Reading a binding site on a Roadblock/LAMTOR2 domain-containing protein, one variant at a time

An aspartate on a strand is the most distinctive residue of this site: a negative charge on a surface that otherwise offers mostly leucine, isoleucine, valine and methionine. The target is a Roadblock/LAMTOR2 domain-containing protein, and the binder is a minibinder of two helices and a small sheet. What does such a surface ask of the protein that covers it?

Target: MAKTMSEKLDNLLMELRQSMDGIEGAAIVSTDGLLIAADLSPDMNEDNVTAMAAVMLALCERASKELNRGEFQQLLARTPNGYVAFSYIGKDAVLTLITDQSVKLGLLLIKLRQYSKQLEELLVGSA

Starting binder: SLLEKLFSEEGNAVEIFENEKDPNYVFFILRHKGRLIVKVKVPLEEAEELKKEIKRAIEEAKKKGWSEQKAMKALLKKILDRGEN

Folding the sequences together gives this model.
């Protein structure tokens, strides 16, 4: 039974990857690029994932504020090979998912919201 | 309430807080560039060992000239590997 935060984070990422076909990688990154946990395929570079997350978050935060849309919450990028998705975990971290094209978008968005709430409680929600 | 700051520099910090709900634990938190990244509870009997591990990691990072990000990643890992939810 998982006891440490590290074990719980790894289990949640593994559970998320196993919860639907087509998820190829998952990572939890702080908004300024500090890697908190990852479950990535060997061909995915950890440093590239964290750098891309940081750049995308900065741009999306800026766009949301400049267009008076409020605080940025989620981004989905559709590519020929699948999706790259980002969802805030609270205010200071981001859940990143990398998928193939087979994923069902509705389910992906549900999983992102579900796991982002769980991860917020795990990372900073202890009383 | 804050019990101790093990490290605090330019918004990066490792801090220990009382656990008012369960005095058999303390909280360890890590801040990176002013942001609260993680809050975990650590049994009182293990807190001193984790403090020593963190202090050793800080000294190793300085001795070997690690980047700020590499050092903070290492401290985060030690906290995550010992702390509980």
């Amino acid at each position: 039974m998982a006891k440490t935060m590290s074990e719980k984070l790894d289990n949640l990422l593994m559970e998320l990857r196993q919860s639907m076909d087509g998820i190829e990688g998952a990572a939890i990154v702080s908004t300024d690029g500090l890697l908190i946990a990852a479950d990535l395929s060997p061909d995915m570079n950890e440093d590239n994932v964290t750098a891309m997350a940081a750049v995308m978050l900065a741009l999306c935060e800026r766009a949301s504020k400049e267009l008076n849309r409020g605080e940025f919450q989620q981004l989905l990028a559709r590519t020929p090979n699948g999706y790259v998705a980002f969802s805030y975990i609270g205010k200071d971290a981001v859940l990143t998912l990398i998928t193939d094209q087979s994923v069902k978008l509705g389910l992906l968005l549900i999983k992102l919201r579900q796991y982002s709430k769980q991860l917020e409680e795990l990372l900073v929600g202890s009383a | 309430s804050l019990l101790e700051k093990l490290f605090s520099e330019e918004g990066n910090a490792v801090e220990i807080f009382e656990n008012e709900k369960d005095p058999n634990y303390v909280f360890f938190i890590l801040r990176h560039k002013g942001r609260l990244i993680v809050k975990v509870k650590v049994p009182l009997e293990e807190a001193e060992e984790l403090k020593k591990e963190i202090k050793r990691a800080i000294e190793e990072a300085k001795k070997k000239g690690w980047s700020e990000q590499k050092a903070m990643k290492a401290l985060l890992k030690k906290i995550l590997d010992r702390g509980e939810n």

The aspartate is the target's Asp92. A second one, Asp32, lies in a loop beside Gly33, Leu34 and Leu35. Around them are Ile36 on a strand, the helical residues Met5, Ser6, Lys8 and Leu9 near the start of the chain, and Leu122, Leu123 and Val124 near its end. The starting binder lays its strand 4 along this surface, with Arg35 in a salt bridge to Asp92, Leu36 against Val124, Ile37 against Ile36 and Val40 against Met5. Its helix 2 brings Met72 and Leu76 to Leu34, and Leu80 to Met5, Ser6 and Leu9. The structures and the effects on binding are all computed, plausible estimates from a structure prediction model, and nothing here has been measured. Each variant below is compared with the reference, the best design so far.

What happens if the binder takes Leu30→Phe on strand 3 + Arg35→Ile on strand 4 + Asp81→Trp on helix 2? The combination is predicted to be strongly deleterious, and the model no longer places the binder reliably. In the reference, Leu30 only grazes Leu34, Arg35 hydrogen-bonds to Thr31 and pairs with Asp92, and Asp81 hydrogen-bonds to Ser6. No new contacts can be trusted. A bulky aromatic in place of the small acid at 81 is a plausible source of trouble, but the swaps come together and none can be singled out.

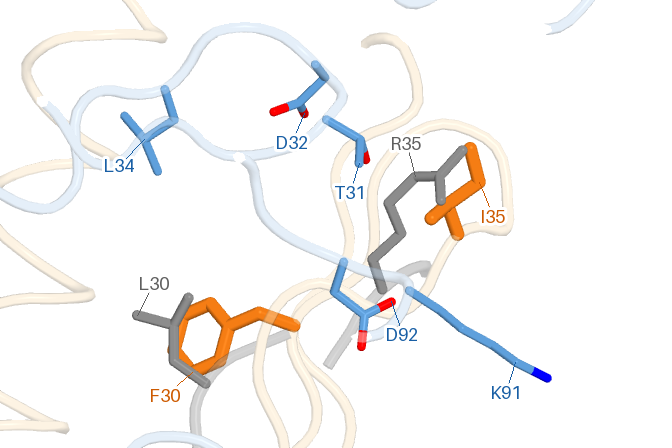
Close-up of Leu30→Phe and Arg35→Ile, old side chains gray and new ones orange, with the target's Thr31, Asp32, Leu34, Lys91 and Asp92 in blue. Only one of the repeated predictions is pictured each time, with dashes for its possible hydrogen bonds; the text goes by what most predictions agree on, which may be fewer bonds.

With the reference unchanged, how does it respond to His32→Phe on strand 3 + Leu36→Pro on strand 4 + Met72→Lys on helix 2? Computed binding goes down. Phe32 keeps the contact with Leu34 and adds Asp32, and Lys72 forms a salt bridge with Asp32 while still touching Leu34. Pro36, however, has only a slight hold on Val124, which Leu36 covered. Elsewhere, Arg35 loses its hydrogen bond to Thr31 and Lys73 its salt bridge with Glu46. Proline generally fits poorly within a strand, so it may be the main cost, though this variant cannot prove it.

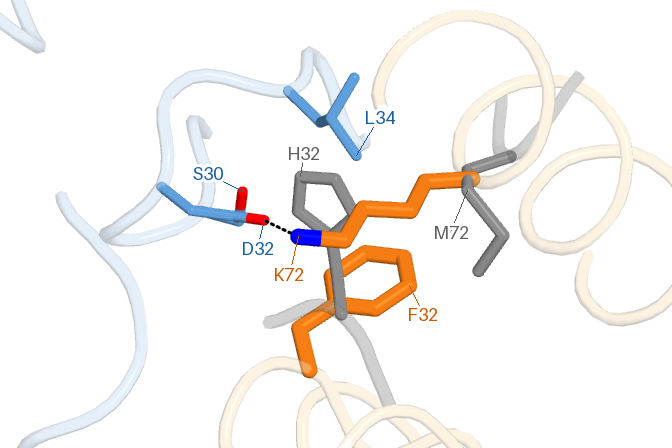
Close-up of His32→Phe and Met72→Lys, with the target's Ser30, Asp32 and Leu34.

Can an acid be shortened near the binder's C-terminus, with Glu84→Asp in the final loop? This single swap is expected to hurt. Glu84 lightly touches the target's Lys3 and Met5, while Asp84 keeps only the light touch on Lys3. The charge is the same and the side chain is shorter, so lost reach is the likely reason.

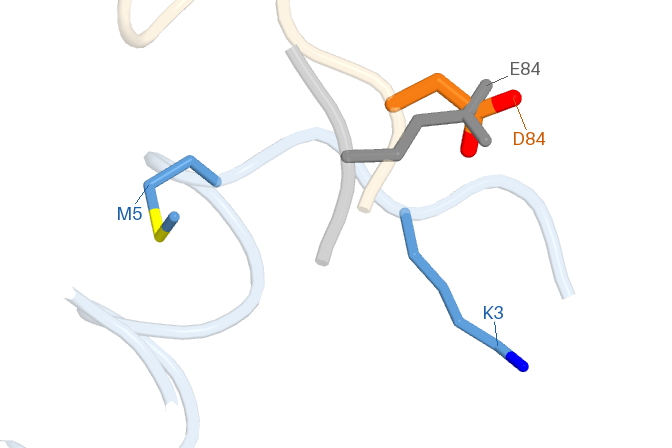
Close-up of Glu84→Asp, with the target's Lys3 and Met5.

Would an aromatic ring serve better on helix 2, as Met72→Tyr? The variant is inferior by the score. Tyr72 still lies against Leu34, as Met72 does, but the binder's His32 loses its own contact with that leucine. Perhaps the larger, more rigid ring crowds its neighbor where the flexible methionine shares the space.

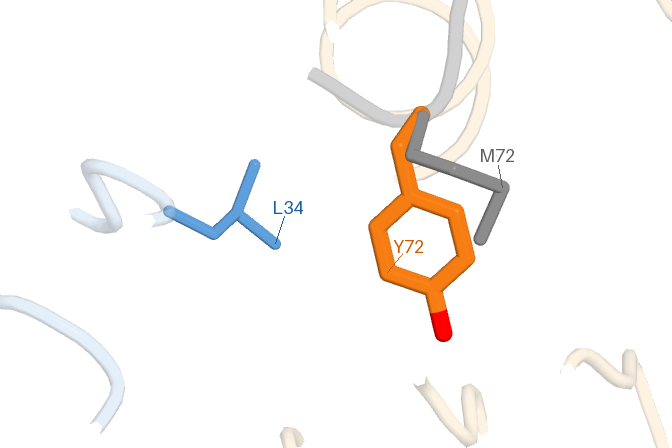
Close-up of Met72→Tyr, with the target's Leu34.

Now take the far end of helix 2 and try Leu80→Met. What changes? This swap is predicted to be beneficial, and it is carried forward into the reference. Leu80 already touches Met5, Ser6 and Leu9, and its backbone pairs with Met5 and Ser6. Met80 keeps all of that and adds a contact with Ile36, while the backbones of residues 80 and 81 gain hydrogen bonds to Ser6. A long, flexible, nonpolar side chain plausibly suits this mostly nonpolar patch.

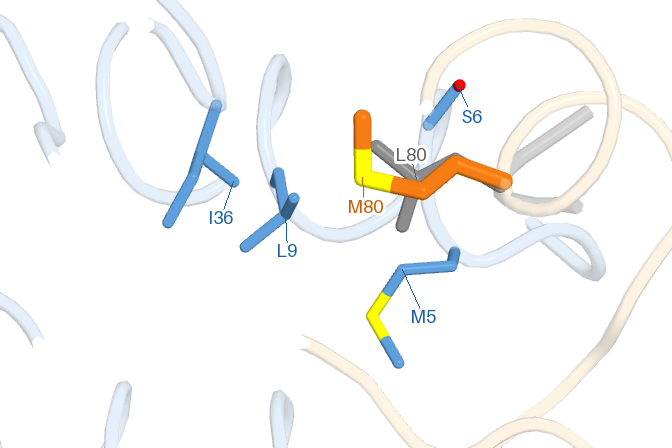
Close-up of Leu80→Met, with the target's Met5, Ser6, Leu9 and Ile36.

Starting from that new reference, what do Lys21→Glu in a loop + Met80→Leu + Asp81→Glu on helix 2 do together? Computed binding goes down. Lys21 merely brushes Ala127, and Glu21 has no lasting contact. Leu80 still reaches Ile36, so that contact alone cannot explain methionine's advantage, but its backbone no longer pairs with Met5. Asp81 hydrogen-bonds to Ser6 through both side chain and backbone, whereas Glu81 only skims Thr4 and Ser6. The extra length at 81 may misplace the acid, although the separate contributions remain unknown.

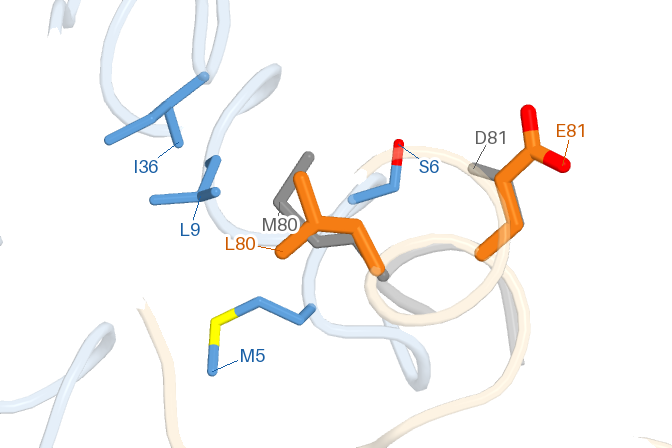
Close-up of Met80→Leu and Asp81→Glu, with the target's Met5, Ser6, Leu9 and Ile36.

Does a polar ring help on strand 3, as Leu30→His? It is predicted to be deleterious. His30 makes a fuller contact with Leu34 than Leu30 does, yet the surroundings rearrange: His32 moves from Leu34 to Asp32, Lys33 leaves Asp32, and Arg35 loses its salt bridge with Asp32. Phe27 gains Ala127 and Ile37 gains Asp92. One plausible reason is that a polar side chain is a poor substitute for leucine beside Leu34, so the added contact does not pay for the disturbance.

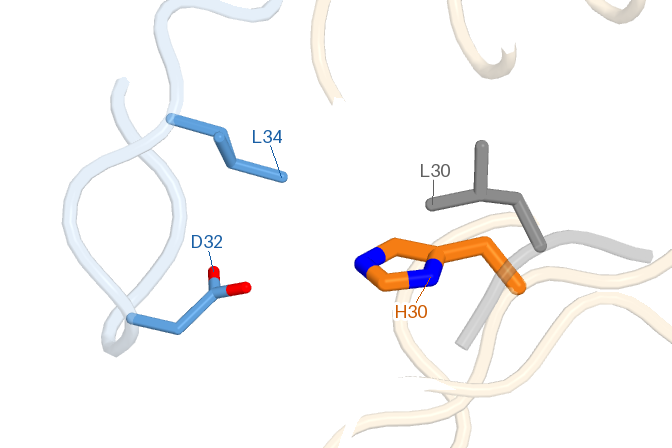
Close-up of Leu30→His, with the target's Asp32 and Leu34.

What if one positive residue replaces another on strand 4, as Lys39→Arg? The effect is predicted to be neutral, and the reference stays as it is. Lys39 pairs through its backbone with Leu123 and its side chain lies against Ala127. Arg39 keeps the backbone pairing but not the alanine contact. Because the charge is conserved and the pairing survives, little change is reasonable.

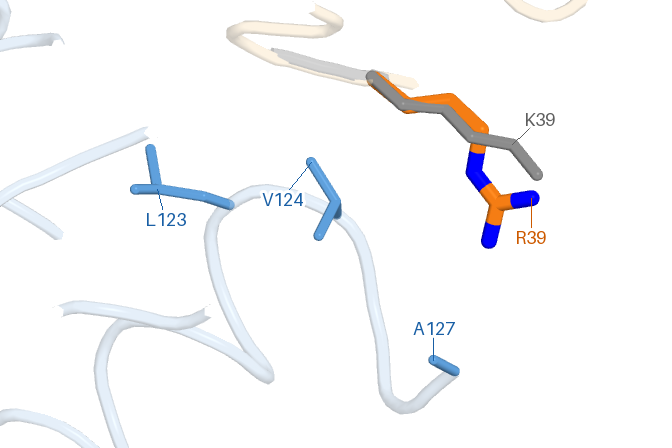
Close-up of Lys39→Arg, with the target's Leu123, Val124 and Ala127.

How about Arg35→His + Leu36→Tyr on strand 4, with Gly83→His in the final loop? The combination is expected to hurt badly. Arg35 has salt bridges to Asp32 and Asp92 and hydrogen bonds to Thr31 and the backbone of Lys91; His35 keeps a hydrogen bond to Asp32 and a contact with Asp92. Tyr36 gives up Val124 and only grazes Asp92. His83 touches Met1 and Thr4 and hydrogen-bonds to the backbone of Ala2, but the pairing of Gly83 with Met5 is gone. Met72 loses Leu34, Lys73 loses Glu46 and Asp81 loses its backbone bond to Ser6, while Glu84 gains a salt bridge with Lys8. Losing leucine's nonpolar contact with Val124 is one likely cost among several that cannot be separated.

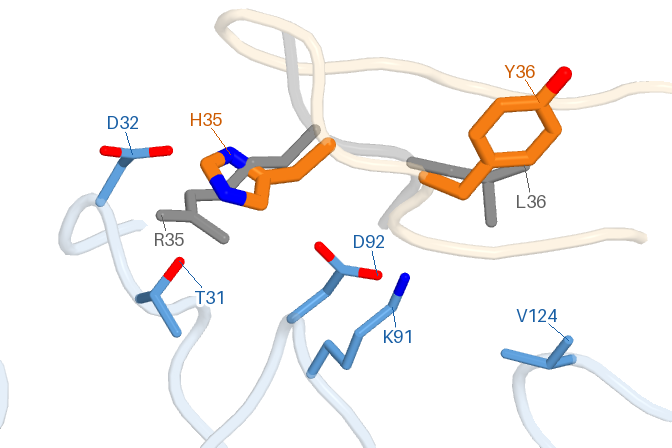
Close-up of Arg35→His and Leu36→Tyr, with the target's Thr31, Asp32, Lys91, Asp92 and Val124.

At the binder's last residue, what follows from Asn85→Val? Computed binding goes up, and Val85 joins Met80 in the reference. Asn85 touches Lys8 and Leu122, and its side chain hydrogen-bonds to the backbone of Glu121 and Leu122. Val85 gives up those side-chain bonds, keeps both contacts, adds Met5 and pairs through its backbone with Lys3. A nonpolar side chain plausibly suits the company of Met5 and Leu122 better than an amide does.

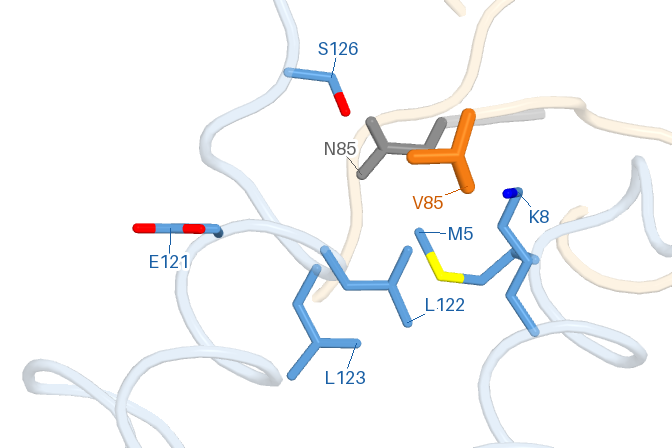
Close-up of Asn85→Val, with the target's Met5, Lys8, Glu121, Leu122, Leu123 and Ser126.

Can the sheet be revised with His32→Tyr on strand 3 + Arg35→Gly + Lys39→Arg on strand 4? This variant is superior by the score, and all of its swaps enter the reference. Tyr32 keeps Leu34 and adds Asp32. Gly35 surrenders the salt bridges to Asp32 and Asp92 and the hydrogen bond to Thr31, leaving only a faint touch on Asp92, but the backbone of Leu36 now hydrogen-bonds to that aspartate. Arg39 keeps its pairing with Leu123, and Met72 loses Leu34. Tyrosine combines an aromatic ring with a polar hydroxyl, which may suit a leucine next to an aspartate. The gain still belongs to the set, and the contacts do not explain why losing the arginine is tolerated.

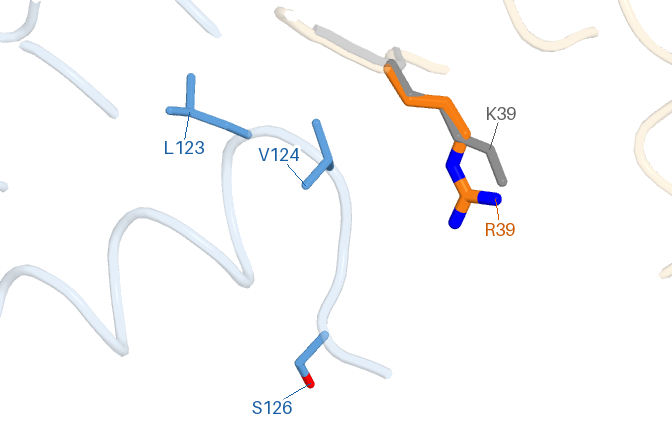
Close-up of Lys39→Arg, with the target's Leu123, Val124 and Ser126.

Does the negative charge at position 84 matter, if Glu84→Gln removes it at nearly the same size? The swap is predicted to be neutral, so the reference keeps Glu84. Glutamate and glutamine both lie against Lys3. Similar length and an unchanged contact plausibly account for the result, and the charge itself seems to add little here.

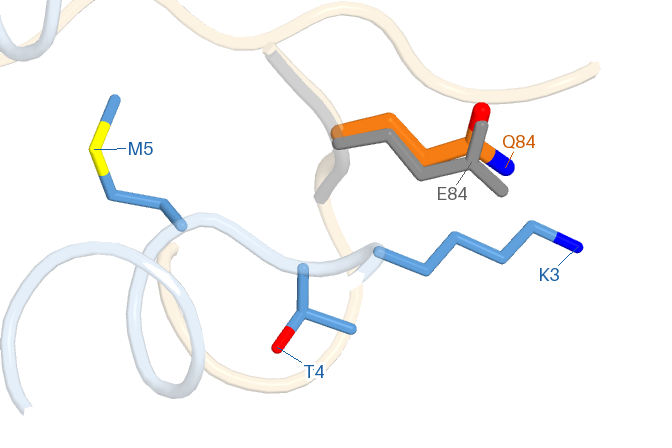
Close-up of Glu84→Gln, with the target's Lys3, Thr4 and Met5.

What becomes of the reference with Ile37→Val + Arg39→Lys on strand 4, and Asp81→His on helix 2? Computed binding goes down sharply. Val37 still touches Ile36 and adds Leu34, and Lys39 retains the backbone pairing with Leu123. His81 loses both hydrogen bonds to Ser6 and only skims Thr4 and Ser6. The backbone bonds from Leu36 to Asp92 and from Met80 to Ser6 also vanish, though Met72 regains Leu34. Replacing the small acid at 81 with a larger ring is a likely contributor, but this variant does not isolate it.

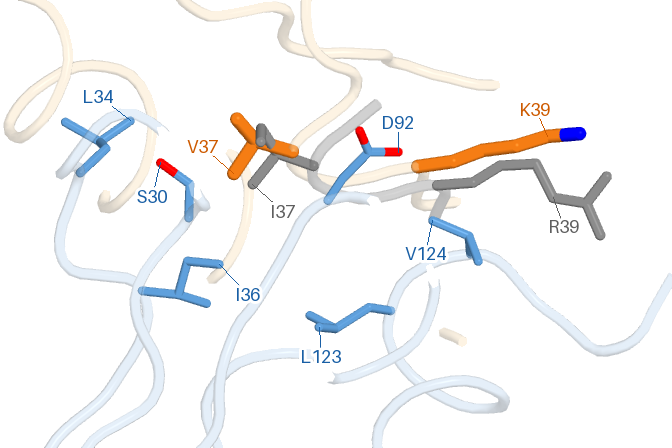
Close-up of Ile37→Val and Arg39→Lys, with the target's Ser30, Leu34, Ile36, Asp92, Leu123 and Val124.

Next come Tyr32→Leu on strand 3 + Lys33→Glu in the neighboring loop + Gly35→Ala on strand 4. Does the interface hold? The combination is predicted to be strongly deleterious, with no dependable placement of the binder. In the reference, Tyr32 touches Asp32 and Leu34, Lys33 lies against Asp32, and Gly35 just meets Asp92. Glutamate at 33 would put a negative charge where a positive one faces an aspartate, so repulsion is a reasonable suspicion. The shares of the other swaps are unknown.

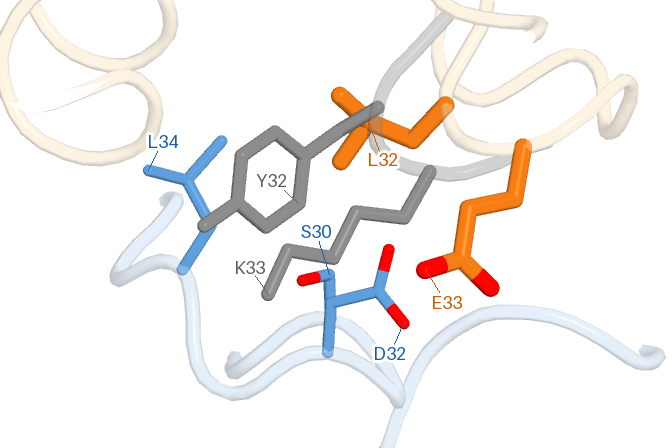
Close-up of Tyr32→Leu and Lys33→Glu, with the target's Ser30, Asp32 and Leu34.

Can the glycine in the final loop carry a side chain, as Gly83→Val? This single swap is expected to hurt badly. Gly83 pairs through its backbone with Met5; Val83 touches Ala2 and Thr4 instead, and the pairing disappears. Asp81 loses its backbone bond to Ser6, Glu84 trades Lys3 for a salt bridge with Lys8, and Val85 leaves Met5, while Arg39 gains Val124. The added bulk probably prevents the close backbone approach that glycine allows.

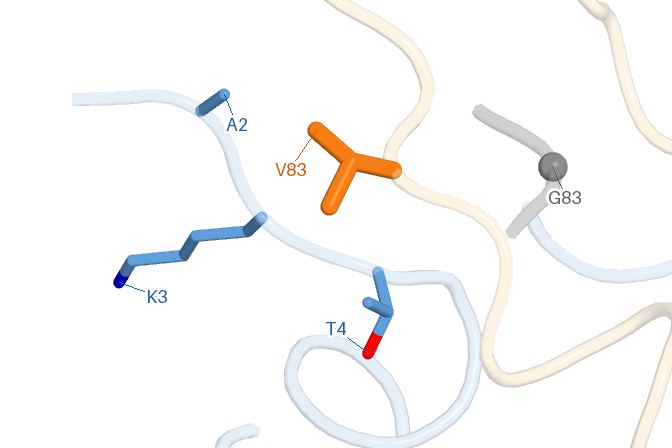
Close-up of Gly83→Val, the old binder laid onto the new pose, with the target's Ala2, Lys3 and Thr4.

Finally, is a longer nonpolar side chain welcome on strand 4, as Val40→Met? It is predicted to be strongly deleterious. Met40 still lies against Met5, as Val40 does, but Leu76 loses Leu34, Asp81 loses its backbone bond to Ser6 and Gly83 loses its pairing with Met5. The longer side chain may push the nearby helix and loop out of place.

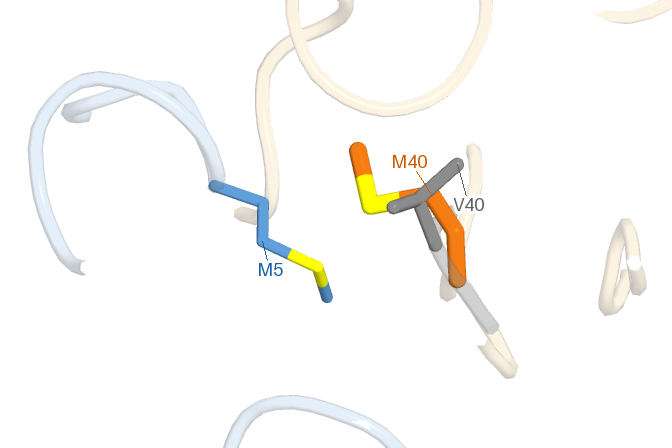
Close-up of Val40→Met, with the target's Met5.

The overall best is therefore the reference carrying Leu80→Met, Asn85→Val, His32→Tyr, Arg35→Gly and Lys39→Arg, with a large predicted improvement over the starting binder and a confidently modelled interface.

Final binder: SLLEKLFSEEGNAVEIFENEKDPNYVFFILRYKGGLIVRVKVPLEEAEELKKEIKRAIEEAKKKGWSEQKAMKALLKKIMDRGEV

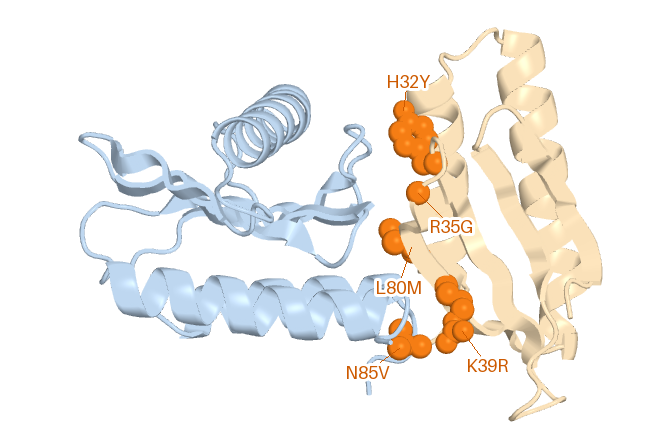
The whole final complex, target pale blue and binder pale orange, with the side chains that differ from the start as orange spheres.

What does this target want from a binder? The predictions favor a nonpolar core: Leu36 on Val124, Ile37 on Ile36, a compact Val40 on Met5, Leu76 on Leu34 and Ile36, and a flexible methionine at 80 near Met5, Leu9 and Ile36. Leu76 is never varied, so its case rests on contacts alone. At the end of the chain, valine at 85 is favored over asparagine, and 84 wants the length of glutamate or glutamine more than a charge. Position 83 should stay glycine, to keep its backbone close to Met5. Position 81 favors aspartate, which bonds to Ser6; every replacement tried there loses, though always alongside other swaps. Near Asp32, tyrosine at 32 and a positive residue at 33 look suitable, also without isolated proof. Arginine at 35 is dispensable in at least one context, and lysine and arginine are nearly interchangeable at 39. The predictions advise against proline or tyrosine at 36, histidine at 30, tyrosine at 72, and any trade that wins a new contact by disturbing the backbone pairing around Met5 and Ser6.